# Antibody substitutions against the small subunit of acetolactate synthase isozyme 2

Target, acetolactate synthase isozyme 2 small subunit: MMQHQVNVSARFNPETLERVLRVVRHRGFHVCSMNMAAASDAQNINIELTVASPRSVDLLFSQLNKLVDVAHVAICQSTTTSQQIRA

Starting antibody Fv: VH: QVQLQESGPGLVKPSETLSLTCAVSGYSISSDYVWGWIRQPPGKGLEWIGSIYHSGETNYNPSLKSRVTISVDTSKNQFSLKLSSVTAADTAVYYCAGRREKPYYLDNWGQGTLVTVSS VL: QSVLTQPPSVSAAPGQKVTISCSGSSSKIVYIVASWYQQLPGTAPKRLIYDNDKRASGIPDRFSGSKSGTSATLGITGLQTGDEADYYCGTALGLLLFVFGGGTKLEIK

The two are predicted to dock like this:
């Protein structure tokens, strides 16, 4: 199972975290860890997720990027040395 | 329709501060654009220097971070670069640039200005 | 070393096709949304391709982009002597972080 770091920069809105997490769940990604912090101006937030799934990140990226309050999505593969290849 | 124009001295002495300004027209600098500086030493590739968001948040190339300040002057619709303690290695063409939050490319470039660091 | 790796040079004859690769560095695989820039000698870079495969306005269709896995590719067909330039890939790795590949010099022989 592949892990990814997902960094979301978004405008501050009470529902923003919930909407991000809903997309992650809907696309079949498991949240392994999360950190959220307000940006320096308190008008923006940064959401850092570590997620896991056997699925490609293409749809996750696309759907997160469509959220109106999301300004940027960055994804990189976590290089956890996993030899867990399951048949 | 966003237009960017660099200005500043073309010659800077070693150990002094390189200071450039980018004038932005056709768009508000306090909008949702990301504004940035890029340089290219003669015969070498493009190097990102740093960026600033309308929130005031900045991010700088780690190799330059200790010497770089990028700032915004909203009253003049300008953003600026200061690079302190310059050496001959800082001789380069300097570009200002901007991009929207999405899509993920540099949307607009200035024409570039050569800054030479020499006695 | 650049986060994005490009071949330092490629060459081809007029009328031929060339491809230029751009890939994330080996220890950290980055999901790339690539853009491509042409820099003619003595000029500022010009955007050719954005969002991996979309041509900028006014760019002829002999320039194309694609993405496969963690790498992106610029293709140029029907090469002309005016295509001799340096080509850079770039991507945003965060809201405030943009990176360039090392650049590829295209020679037309």
């Amino acid at each position: 199972m592949m892990q990814h770091q997902v960094n979301v920069s978004a405008r501050f809105n009470p529902e923003t975290l919930e909407r991000v997490l809903r997309v992650v769940r809907h696309r079949g990604f498991h949240v392994c860890s999360m950190n959220m912090a307000a940006a320096s101006d308190a008008q923006n937030i940064n959401i850092e997720l570590t997620v896991a799934s056997p699925r490609s990140v293409d749809l996750l990226f696309s759907q997160l990027n469509k959220l109106v309050d999301v300004a940027h999505v960055a994804i990189c593969q976590s290089t956890t040395t996993s030899q867990q290849i399951r048949a | 329709q966003v237009q960017l124009q660099e200005s500043g001295p073309g010659l800077v002495k070693p150990s002094e501060t390189l200071s450039l300004t980018c004038a932005v027209s056709g768009y508000s600098i306090s909008s949702d654009y990301v504004w940035g500086w890029i340089r290219q030493p003669p015969g070498k590739g493009l190097e990102w220097i740093g960026s600033i968001y309308h929130s005031g948040e900045t991010n700088y190339n780690p190799s330059l971070k200790s010497r770089v300040t990028i700032s915004v002057d909203t009253s003049k619709n300008q953003f600026s670069l200061k690079l302190s303690s310059v050496t001959a290695a800082d001789t380069a063409v300097y570009y200002c640039a901007g991009r929207r939050e999405k899509p993920y490319y540099l949307d607009n470039w200035g024409q570039g200005t050569l800054v030479t660091v020499s006695s | 070393q650049s986060v994005l790796t490009q071949p330092p040079s490629v060459s081809a004859a007029p009328g031929q096709k060339v491809t230029i690769s751009c890939s994330g560095s080996s220890s950290k695989i980055v999901y790339i949304v690539a853009s491509w820039y042409q820099q003619l000698p003595g000029t500022a870079p010009k955007r050719l391709i954005y969002d991996n495969d979309k041509r900028a306005s006014g760019i002829p269709d002999r320039f194309s982009g694609s993405k496969s896995g963690t790498s992106a590719t610029l293709g140029i067909t029907g090469l002309q002597t005016g295509d001799e330039a340096d080509y850079y890939c770039g991507t945003a790795l965060g809201l405030l972080l943009f990176v360039f590949g090392g650049g590829t010099k295209l020679e037309i022989k």

The site spanned a target helix bearing V57, D58, F61 and N65, a strand from A71 to Q77, and nearby S9, R11 and D41. Numbering is sequential along each chain. All structures and binding outcomes here were computational predictions, and none was measured. Each design was built on and compared with the template, the best design so far.

## Design 1

The substitutions were heavy-chain E to H at position 57 and Y to F at 104, with light-chain V to I at 33. E57 had grazed target A39 and S40, and V33 had touched F61. Y104 had packed against F61 and H72 and hydrogen-bonded to N65 and the V73 backbone.

The predicted effect was negative, and the template stayed. No reliable pose emerged, though losing the tyrosine hydroxyl may have contributed.

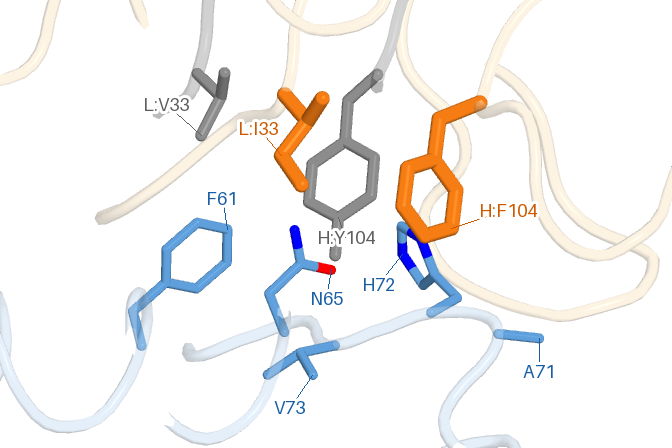
Heavy-chain Y to F at 104 and light-chain V to I at 33 near target F61, N65 and H72, with old side chains gray, new ones orange and target residues blue. Here and below, any dashes link polar atoms that lie close in one sampled model; only those that persist from model to model count as bonds in the text.

## Design 2

Heavy-chain S to N at position 55 came with light-chain G to S at 94. S55 had rested against target D41, and the G94 backbone had hydrogen-bonded to H72.

The modelled interface improved, making this the template. S94 kept the backbone bond, while N55 added a hydrogen bond to D41, plausibly because its amide reached further. Neither substitution was tested alone.

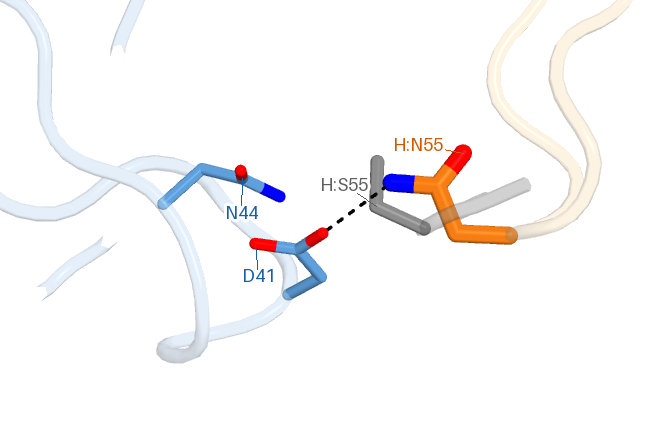
Heavy-chain S to N at 55 beside target D41 and N44.

## Design 3

The heavy chain took N to L at position 55 and E to S at 57, and the light chain L to Y at 95. N55 had bonded to target D41, E57 had brushed S40, and L95 had skimmed A71 and H72.

Computed binding went down sharply, and the design was dropped. Its pose was uncertain, but leucine's side chain could not have replaced the bond to D41.

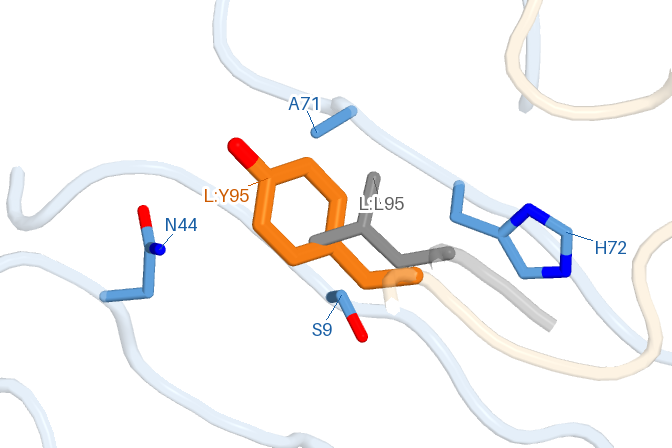
Light-chain L to Y at 95 near target S9, A71 and H72.

## Design 4

Heavy-chain S to G at position 31 joined light-chain Y to I at 31 and I to L at 32. Only Y31 had made steady contact, covering target V57, D58, F61 and I75, hydrogen-bonding to D58 and pairing backbones with I75.

These were expected to reduce affinity greatly and were discarded. Without a dependable pose, losing the ring's broad packing was only a likely explanation.

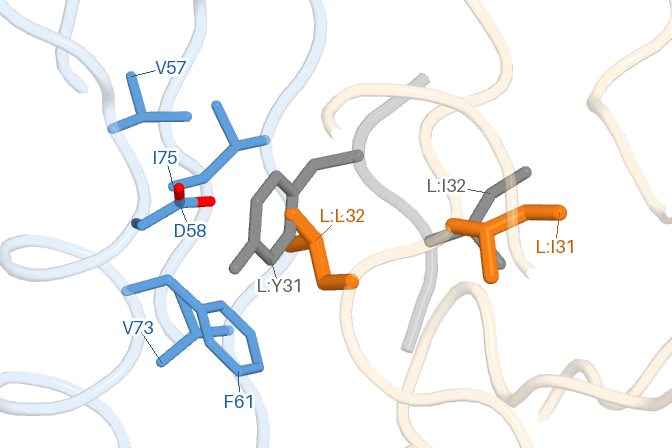
Light-chain Y to I at 31 and I to L at 32, overlaid on the template's pose near target D58, F61 and I75.

## Design 5

This design paired heavy-chain K to R at position 102 with light-chain L to I at 93. K102 had hydrogen-bonded to the target backbone at N65 and L67, while L93 had grazed H72 and A74.

The pair was predicted to be harmful and was not kept. R102 additionally reached the backbone of V68 and V70, and I93 touched what leucine had, so the contacts did not explain the decline.

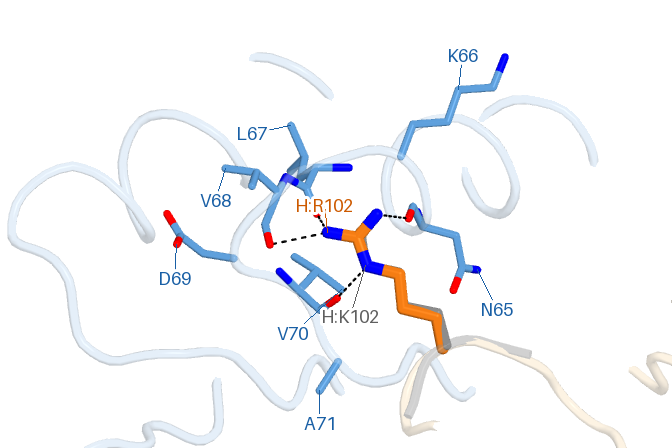
Heavy-chain K to R at 102 beside target N65, L67, V68 and V70.

## Design 6

Heavy-chain Y to H at position 104 accompanied light-chain L to F at 95. Y104 had lain against target F61 and H72 and bonded to V73, and L95 had lightly touched A71 and H72.

The modelled interface deteriorated badly, leaving the template unchanged. No trustworthy pose resulted. Histidine may have been too short to reach V73, or phenylalanine too bulky.

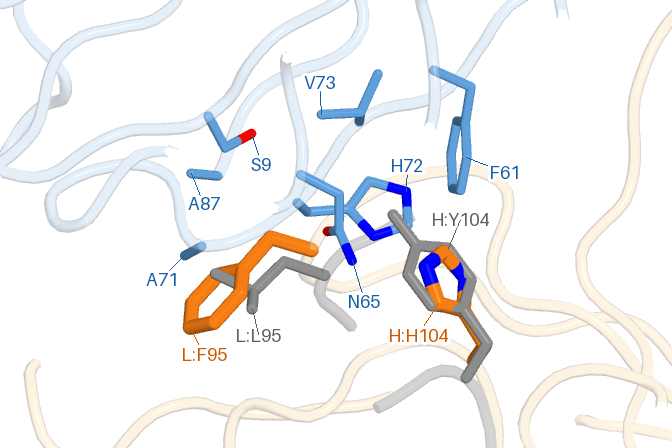
Heavy-chain Y to H at 104 and light-chain L to F at 95 near target F61, H72 and V73.

## Design 7

Heavy-chain R to H at position 99 was combined with light-chain L to F at 93 and S to K at 94. R99 had lacked steady contact, L93 had brushed target H72 and A74, and the S94 backbone had bonded to H72.

The predicted effect was strongly negative, so the template stood. The antibody could not be placed with confidence; two larger side chains might have crowded the loop near H72.

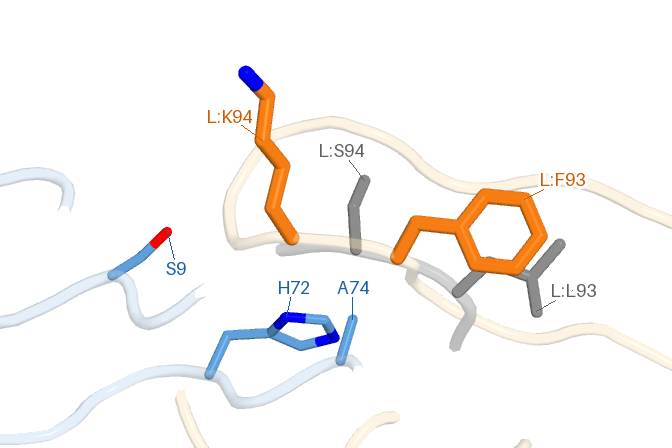
Light-chain L to F at 93 and S to K at 94 near target H72 and A74.

## Design 8

The substitutions were heavy-chain H to Y at position 54 and E to S at 57, plus light-chain K to N at 28. H54 had made no lasting contact, while E57 had grazed target S40 and K28 had grazed C76.

Computed binding went up, and this became the template. Y54 brushed R11, Q43 and N44, N28 brushed C76 and Q83, and S57 made no steady contact. Heavy-chain K102 also packed against N65. These modest changes singled out no cause.

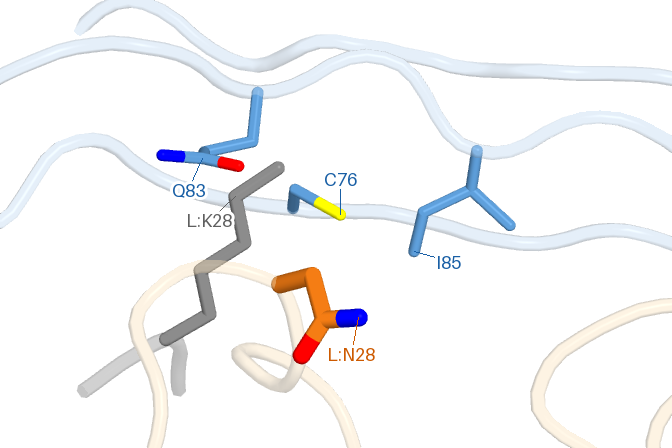
Light-chain K to N at 28 near target C76 and Q83.

## Design 9

Heavy-chain E to L at position 101 and P to K at 103 came with light-chain L to I at 97. Only E101 had engaged the target steadily, through a salt bridge with R11 and packing on A71.

The set was expected to enhance affinity greatly and became the template. L101 still touched A71, while K103 and I97 made no steady contact. Both E101's and heavy-chain D32's salt bridges to R11 disappeared. Heavy-chain K102, however, traded packing on N65 for V70 and gained backbone hydrogen bonds with N65 and A71. Replacing proline may have let the loop settle against the target, though no substitution was isolated.

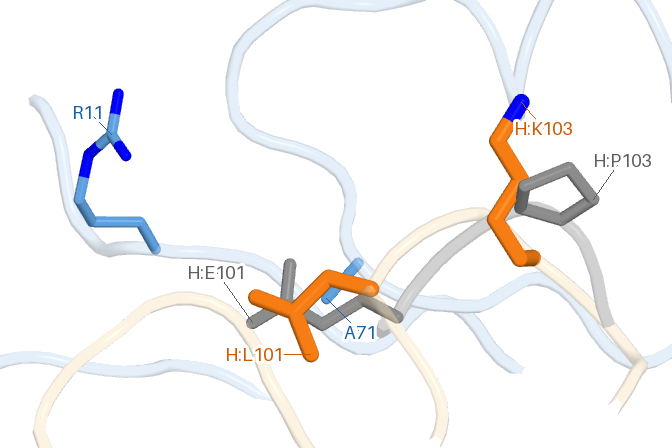
Heavy-chain E to L at 101 and P to K at 103 near target R11 and A71.

## Design 10

Heavy-chain R to E at position 99 was paired with light-chain V to F at 30. R99 had just reached target H72, and V30 had skimmed I75 and C76.

The modelled interface deteriorated, and neither was retained. F30 packed against C76, but E99 lost contact. Hydrogen bonds from heavy-chain K102 to V70 and light-chain A92 to H72 also vanished, perhaps outweighing the added packing.

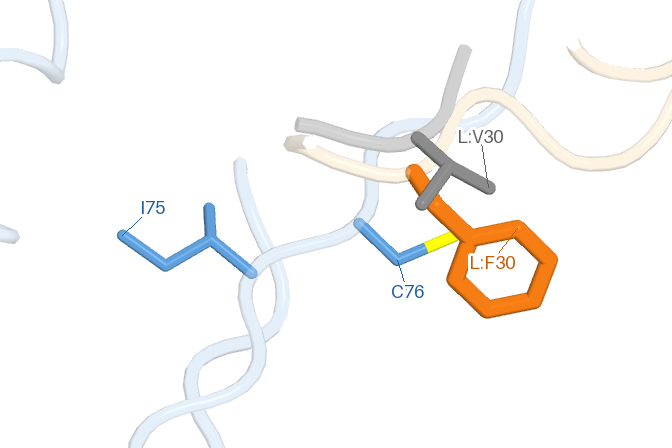
Light-chain V to F at 30 beside target I75 and C76.

## Design 11

The heavy chain received N to Q at position 55 and Y to L at 104, and the light chain L to S at 93. N55 had bonded to target D41, Y104 had engaged F61, N65, H72 and V73, and L93 had grazed H72 and A74.

This was predicted to be very harmful and was set aside. S93 kept the light contacts, but Q55 lost D41 and L104 retained only F61. The missing hydrogen bonds probably mattered.

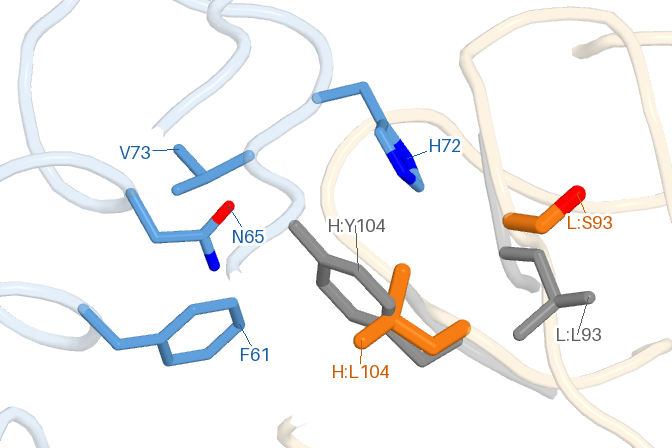
Heavy-chain Y to L at 104 and light-chain L to S at 93 near target F61, N65 and H72.

## Design 12

Heavy-chain Y to L at position 53 joined light-chain Y to W at 31 and L to I at 95. Y53 had brushed target N44, Y31 had occupied its patch around D58, and L95 had packed against S9 and H72.

Computed binding fell, so the template remained. W31 preserved the packing and backbone pairing but lost the D58 hydrogen bond. L53 touched D41, which lost its bond to heavy-chain N55, and I95 exchanged H72 for A71. Either lost bond could have contributed.

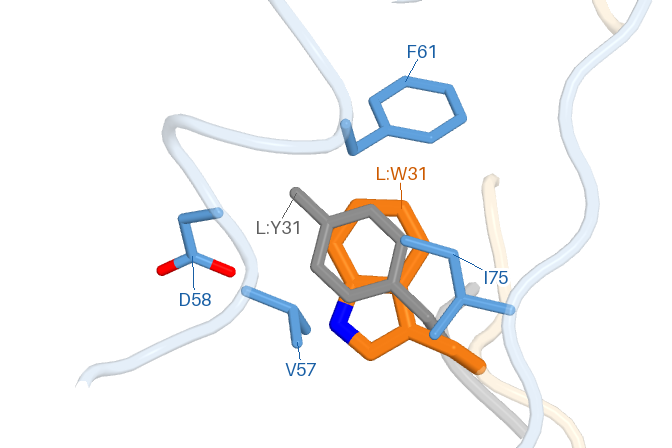
Light-chain Y to W at 31 against target V57, D58, F61 and I75.

## Design 13

Both substitutions were in the light chain: S to L at position 27 and Y to S at 31. S27 had lacked steady contact, whereas Y31 had bridged the target's helix and strand.

The predicted effect was negative, and the design was dropped. Neither new residue held a contact. Light-chain V30 took over backbone pairing with I75, light-chain I29 lost its pairing with Q77, and heavy-chain Y104 lost N65. The loop apparently shifted without the ring to anchor it.

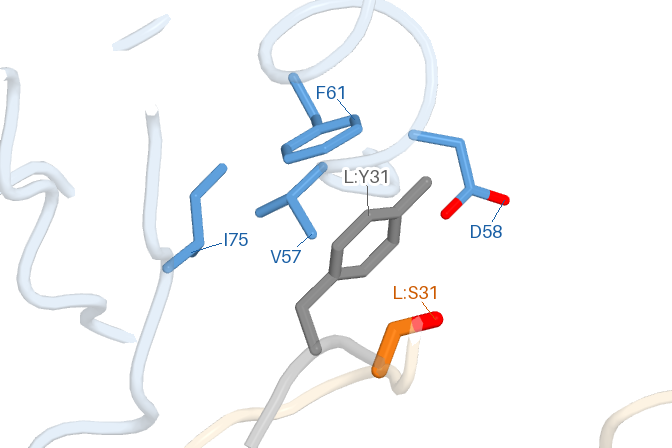
Light-chain Y to S at 31 near target V57, D58, F61 and I75.

## Design 14

Heavy-chain R to D at position 99 and Y to R at 104 accompanied light-chain L to I at 95. All three original residues had touched target H72, with Y104 also engaging F61, N65 and V73, and L95 touching S9.

The combination was expected to reduce affinity severely and was not adopted. No credible pose emerged; flexible, charged arginine was probably a poor replacement for the ring.

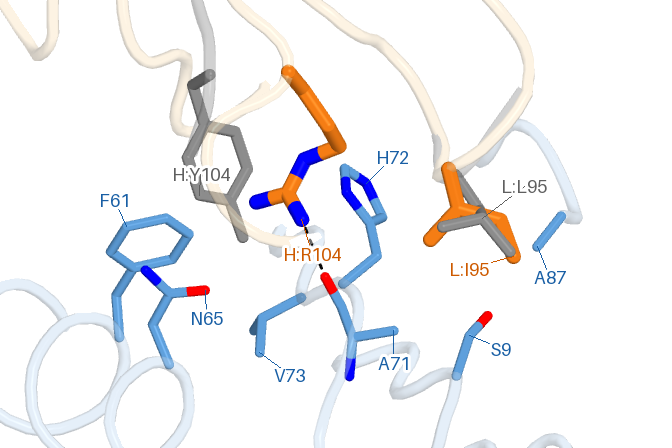
Heavy-chain Y to R at 104 and light-chain L to I at 95 near target S9, F61 and H72.

## Design 15

Heavy-chain Y to I at position 104 came with light-chain V to L at 30. Y104 had contacted target F61, N65, H72 and V73, and V30 had grazed I75 and C76.

The modelled interface deteriorated markedly, and the template was kept. L30 touched the same residues as valine, but I104 held only F61, and light-chain A92 lost its bond to H72. As with leucine at 104, hydrophobicity alone seemed insufficient.

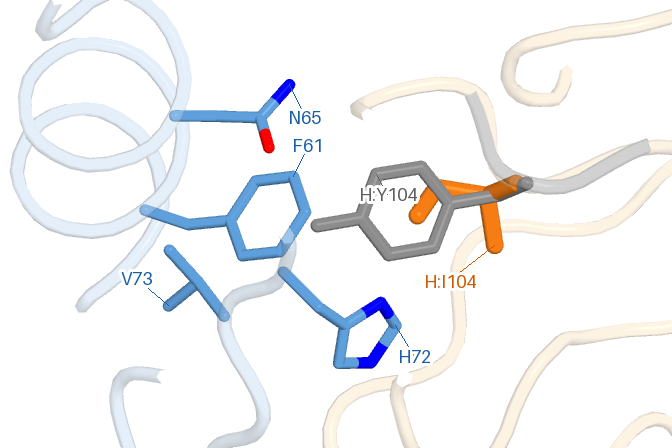
Heavy-chain Y to I at 104 near target F61, N65, H72 and V73.

## What the target favored

Design 9, which included the substitutions of designs 2 and 8, was best overall, with a confidently modelled interface and much stronger predicted binding than the start.

Final sequence: VH: QVQLQESGPGLVKPSETLSLTCAVSGYSISSDYVWGWIRQPPGKGLEWIGSIYYNGSTNYNPSLKSRVTISVDTSKNQFSLKLSSVTAADTAVYYCAGRRLKKYYLDNWGQGTLVTVSS VL: QSVLTQPPSVSAAPGQKVTISCSGSSSNIVYIVASWYQQLPGTAPKRLIYDNDKRASGIPDRFSGSKSGTSATLGITGLQTGDEADYYCGTALSLLIFVFGGGTKLEIK

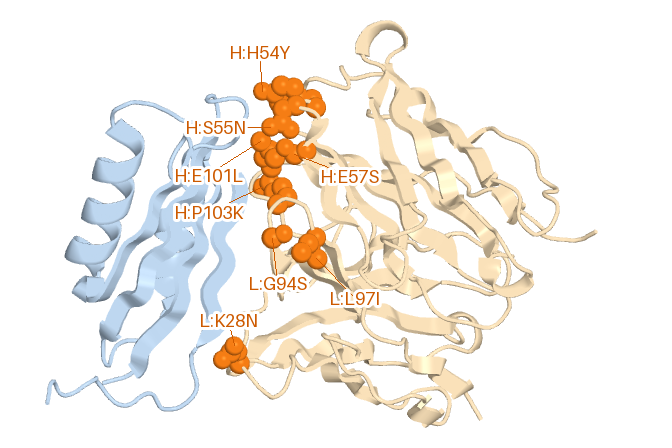
The final complex, with the target pale blue, the antibody pale orange and substituted side chains as orange spheres.

The predictions favored two tyrosines flanking target F61, each combining ring packing with hydrogen bonding: heavy-chain Y104 toward N65 and V73, and light-chain Y31 toward D58. Every design replacing either fared worse, although all carried other substitutions.

They also favored a short amide at heavy-chain 55 for D41, lysine at heavy-chain 102 for the backbone from N65 to A71, and leucine at light-chain 95 against S9 and H72. Light-chain backbone bonds, from I29 to Q77, Y31 to I75, and A92 and S94 to H72, completed the interface. Heavy-chain L101 and K103 belonged to the best combination, which did without the salt bridges to R11.

The predictions argued against designs with aromatic residues at light-chain 93 or 95, replacements for heavy-chain R99, or extra packing gained at the cost of existing hydrogen bonds.